How does a small helical protein grip a surface where positive and negative charges sit side by side, interrupted by exposed aliphatic and aromatic groups? Every charge it covers gives up water and needs a partner in return. That is the problem posed by this site on a GIY-YIG nuclease family protein from Xanthocytophaga flavus. All structures here are computed, and every verdict on binding is a prediction from a modelled interface, with nothing measured.

The target sequence: MYYYVYITTNPTKTTLYTGVTNDLARRMAEHRENRGNPGSFTGKYHCYKLLYYETFQNINDAISREKEIKLMKHDQKIALIQNQNPRMGFLWF

The starting binder: SLEEEAEELHDNFIEALDEFFLERGDDTEETREKYIDLRDAADDIFREMEDEVEESDEDSDEDEFLFFLSEAERFFREFLKELKEVLQ

The binder has three helices and lays the second across the site. Each step makes substitutions in the template, the best binder so far, and is judged against it.

We begin with Y35F and R39G together. The binder's Y35 rests on target I59 and I63, while its R39 forms a salt bridge with target E66. The modelled interface deteriorates sharply. No reliable pose emerges. A hydroxyl and a charged side chain vanish at once, and glycine may loosen the helix, so we cannot apportion the blame.

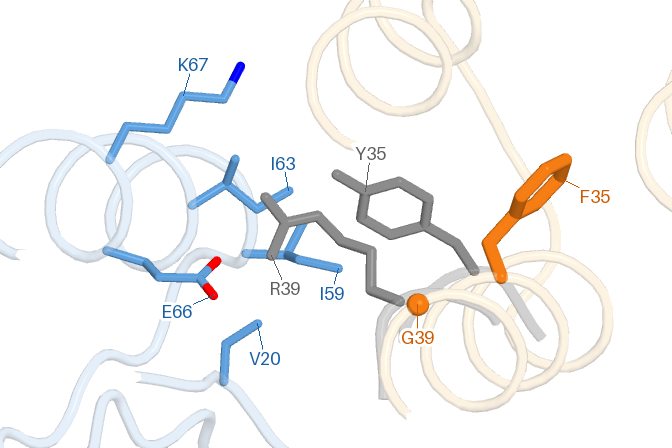
Y35F and R39G laid onto the earlier pose near target I59, I63 and E66, with old side chains gray, new ones orange and target residues blue. Throughout, dashed lines are the polar contacts of just the one model drawn; the discussion ignores those that don't recur across predictions.

Next is E71Q, in helix 3, where the glutamate lies against target F41. The modelled interface is essentially unchanged, and we keep the template. Glutamine touches the same ring, suggesting that this contact has little need of the charge.

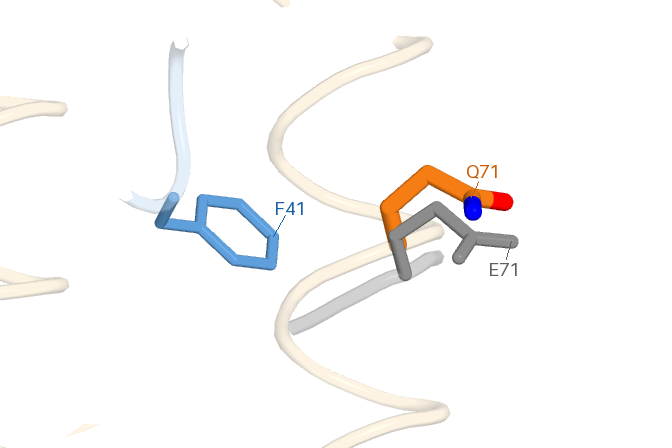
E71Q beside target F41.

Now consider D51A. This helix 2 aspartate hydrogen-bonds to target Y17, H46 and Y48. With alanine, the modelled interface deteriorates. The binder cannot be placed with confidence, perhaps because this template relies on hydrogen bonds that a methyl group cannot make.

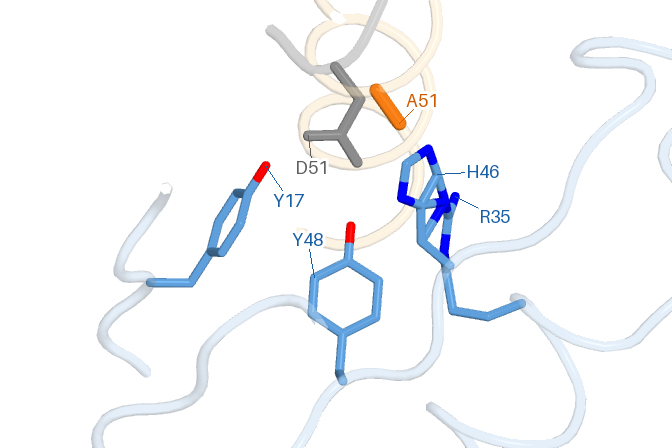
D51A with target Y17, H46 and Y48.

D51Y replaces the same hydrogen-bonding aspartate with a large aromatic residue. Here too the modelled interface deteriorates. The pose is again uncertain, and tyrosine's hydroxyl may simply sit too far out to stand in for the carboxylate.

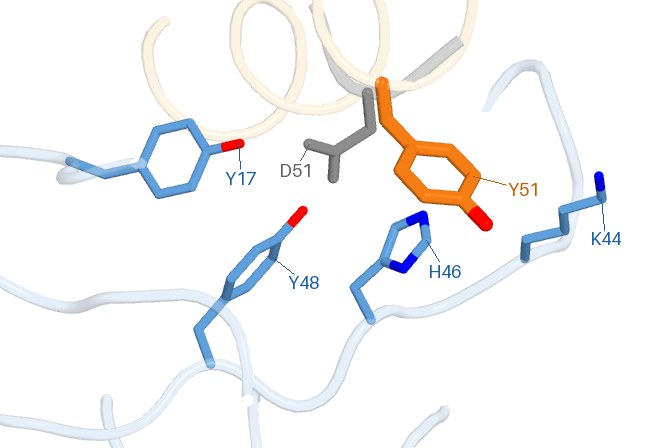
D51Y laid onto the earlier pose near target Y17, K44, H46 and Y48.

D40E lengthens a helix 2 acid that lies against target R27 and forms a salt bridge with it. The modelled interface improves, and this becomes the template. The glutamate stays against R27 but now pairs with target R26 and hydrogen-bonds to T21. The added reach probably outweighs the proximity of the target's acidic E30. On helix 1, binder D11 also gains a salt bridge with target K70.

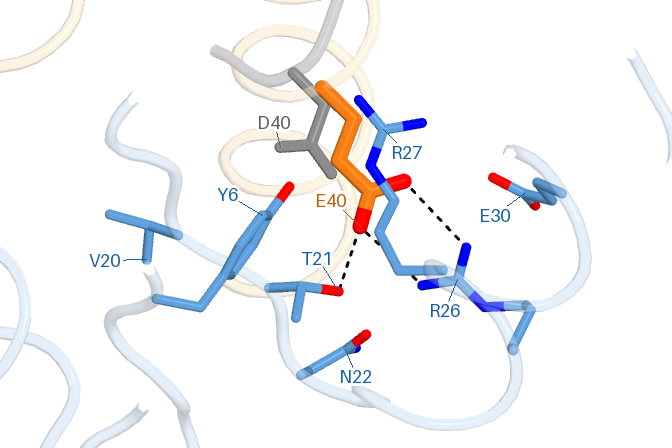
D40E among target T21, R26, R27 and E30.

In helix 1, H10D replaces a histidine that only grazes target K70. The result is a deterioration of the modelled interface. The aspartate does pair with K70, but binder D11 loses its bridge to that lysine, and binder L22 loses its packing. The new salt bridge seems merely to displace an existing one.

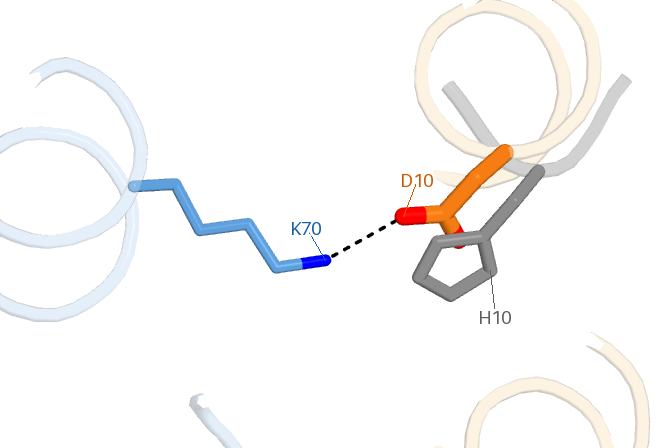
H10D beside target K70.

D43E extends a helix 2 aspartate that just brushes target T18, G19, V20 and R27. The modelled interface deteriorates. Glutamate reaches target K70 but also approaches the like charge of E66, and binder D11 again loses K70. Repulsion and competition are both plausible costs.

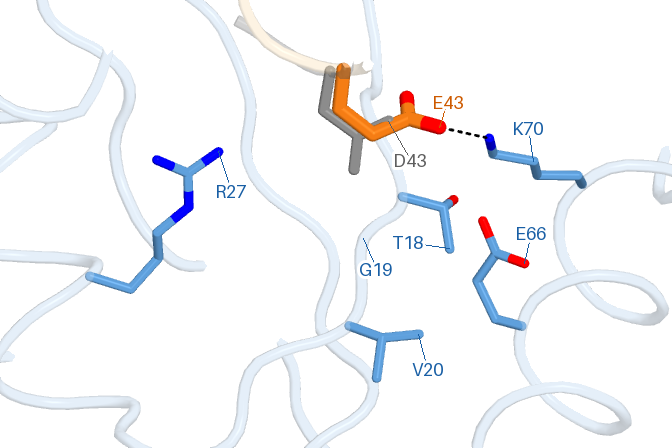
D43E near target V20, R27, E66 and K70.

One residue along, D44S removes an acid that forms a salt bridge with target R27. We see the modelled interface deteriorate. Serine still hydrogen-bonds to the arginine, but a neutral hydroxyl is probably a poor exchange for a complementary charge.

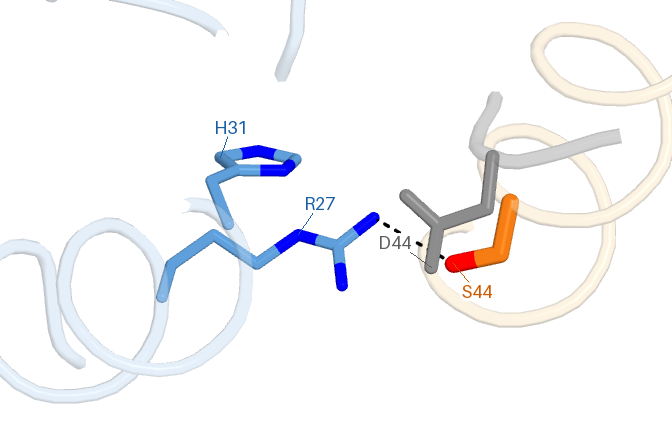
D44S with target R27 and H31.

R39S shortens the arginine that packs against target V20 and E66 and pairs with the latter. The modelled interface deteriorates with this substitution. Serine scarcely reaches either residue, and binder D43 now sits near the like charge of E66. Arginine likely supplies both packing and charge balance here.

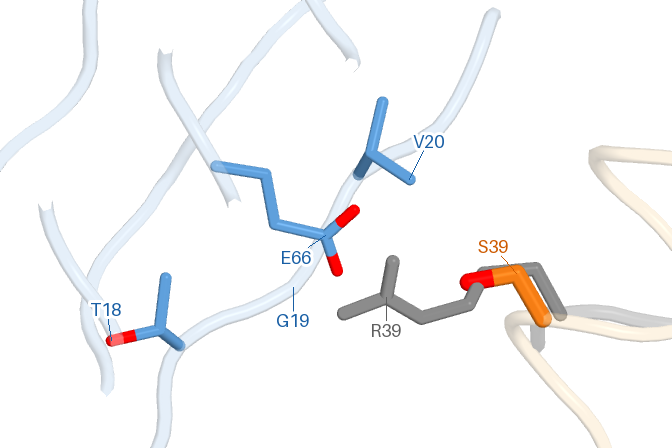
R39S near target V20 and E66.

We return to the aspartate bonded to target Y17, H46 and Y48 with D51V, now in the E40 background. The modelled interface holds about level, and the template stays. Valine gives up those hydrogen bonds and packs against target K44, Y45 and H46, while binder D44 gains contacts with target N37 and Y45. In this background, packing can apparently make up for the polar network.

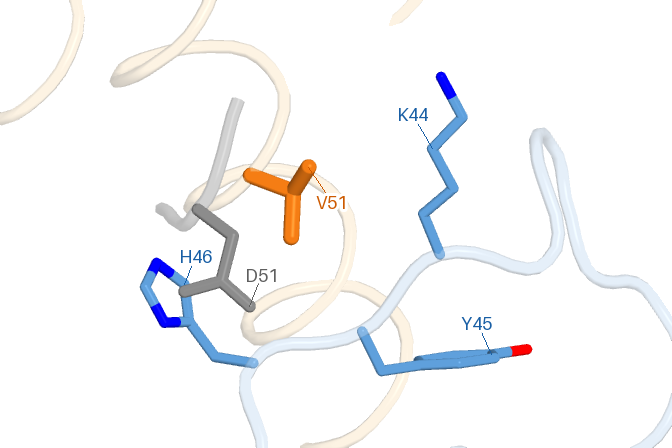
D51V with target K44, Y45 and H46, the old binder laid onto the new pose.

The next step combines D18I with D51A. On helix 1, D18 lies against target K67 and forms a salt bridge with it, while D51 still bonds to target Y17, H46 and Y48. Together they improve the modelled interface, and both enter the template. The pose shifts. I18 packs on target I63, E66 and K67, binder E19 takes up the bridge to K67, and A51 settles against target K44, Y45 and H46.

Isoleucine plausibly suits the nonpolar surface formed by I63 and the stems of its charged neighbours, but neither substitution can be credited alone. Notice that D51A was unfavourable in the starting binder: its effect may depend on the rest of the design.

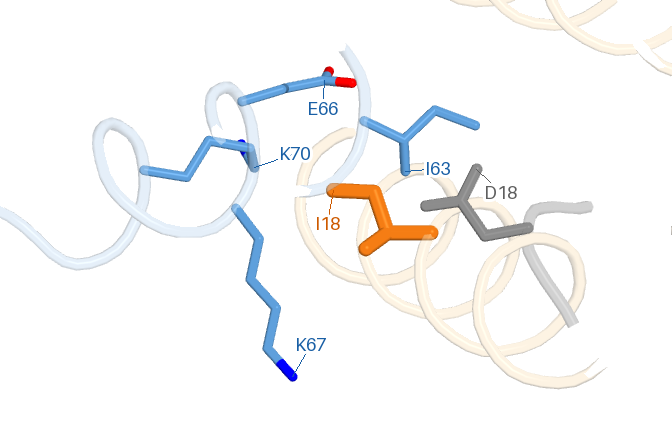
D18I with target I63, E66, K67 and K70.

R47I replaces a helix 2 arginine that packs against target H31, Y45 and Y48 and hydrogen-bonds to the backbone of target R35 and H46, though it lies near the positive R27. The modelled interface deteriorates. Isoleucine touches only target Y17, and helix 1 loses packing as well. Arginine's reach and hydrogen bonds seem worth the nearby like charge.

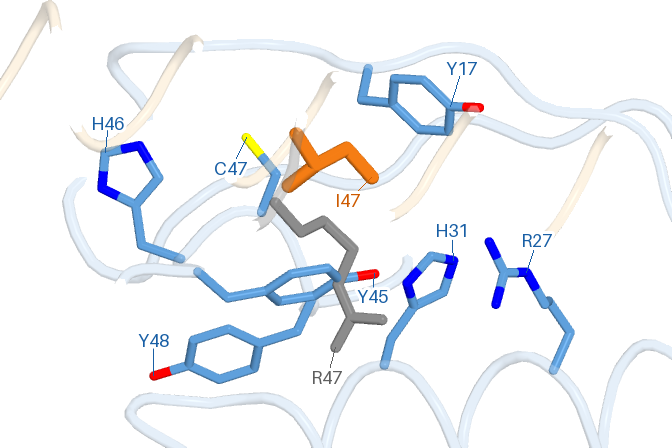
R47I among target Y17, R27, H31, Y45, H46 and Y48.

Now take I36E with E40V. Binder I36 sits on target Y3, V20, T21 and N22, and binder E40 engages target T21, R26 and R27. A large deterioration of the modelled interface follows. No dependable pose remains. The pair puts a charge on a largely nonpolar patch and takes one away from the arginines, and either could be responsible.

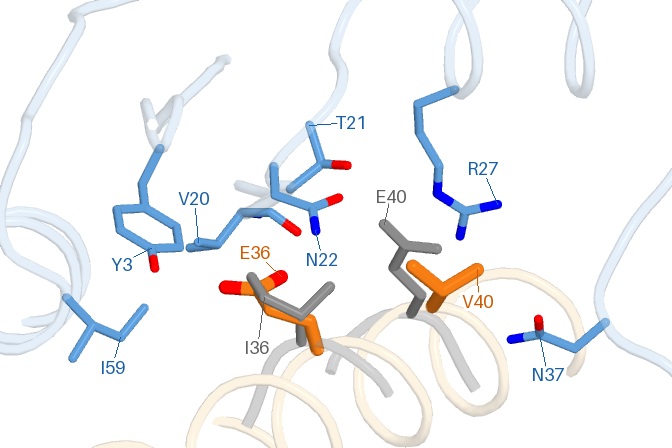
I36E and E40V laid onto the earlier pose near target Y3, V20, T21 and R27.

Y35I changes a tyrosine that, in this template, packs on target V20 and I63 and hydrogen-bonds to E66. The modelled interface deteriorates severely. Without a trustworthy pose we can only infer why: isoleucine has neither the broad ring nor the hydroxyl. The earlier Y35F pair also lacked the hydroxyl, but neither variant isolates its role.

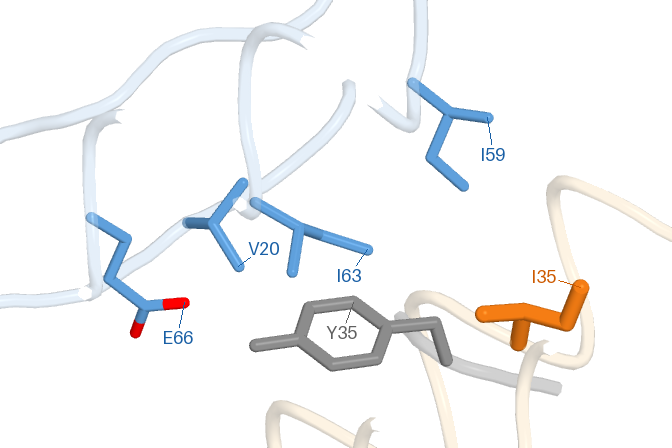
Y35I laid onto the earlier pose near target V20, I59, I63 and E66.

I18F enlarges the residue resting on target I63, E66 and K67. The modelled interface deteriorates. Phenylalanine keeps those partners and adds target K70, but binder E19 loses its salt bridge to K67. The ring may be too bulky to leave that pairing undisturbed.

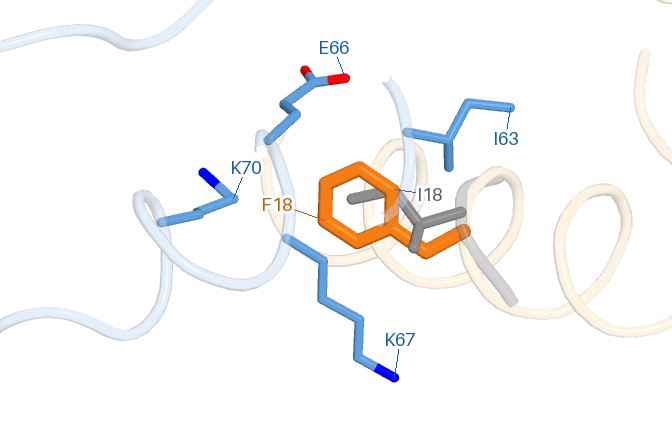
I18F with target I63, E66, K67 and K70.

F20I alters a helix 1 residue that has no consistent contact with the target. The modelled interface improves, giving us a new template. Isoleucine makes no steady contact either. Neighbouring F21 regains its packing on target I59, while binder residues 25 to 27 lose hydrogen bonds to target N58 and N60. Helix 1 may sit differently, but the contacts do not clearly explain the gain.

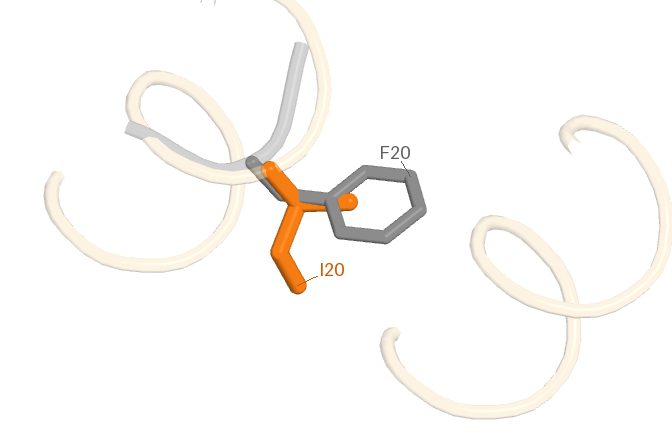
F20I, with no target residue close enough to be drawn.

That design is the best overall. It carries D18I, F20I, D40E and D51A, and its modelled interface is confidently placed and greatly improved over the start.

Its sequence: SLEEEAEELHDNFIEALIEIFLERGDDTEETREKYIDLREAADDIFREMEAEVEESDEDSDEDEFLFFLSEAERFFREFLKELKEVLQ

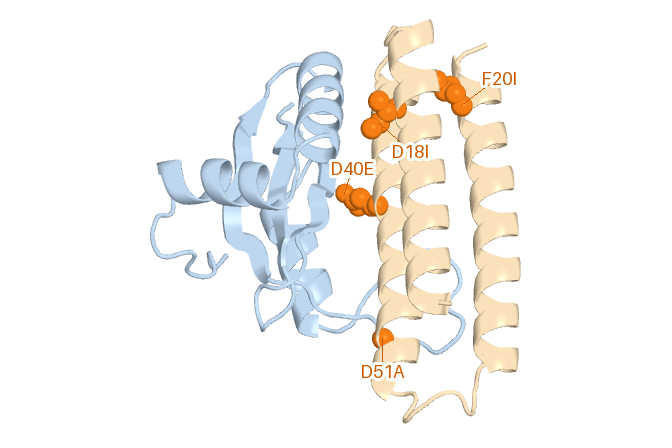
The final complex, with the target pale blue, the binder pale orange and the side chains that differ from the start as orange spheres.

So what does this target want? The predictions favour a second helix that matches the site's chemistry position by position. Binder Y35 covers target I59 and I63 while bonding to E66, and a nonpolar I36 lies over target Y3 and V20. Arginine at 39 answers target E66, glutamate at 40 reaches target R26, and aspartate at 44 pairs with target R27. Arginine at 47 spans the target's aromatic residues and bonds to its backbone. Position 51 can be small and nonpolar, given the right background.

On helix 1, the models prefer isoleucine to phenylalanine at both 18, which faces the target, and 20, which acts indirectly. On the other flank, binder I45, F68 and F75 gather around target F41, although they were never varied, and the charge at 71 appears dispensable.

The predictions argue against shortening the charged side chains at 39, 44 and 47, giving up tyrosine at 35, or reversing the polarity of 36 and 40 together. They also discourage extra acids competing for target K70, since a new salt bridge may come at the price of one already there.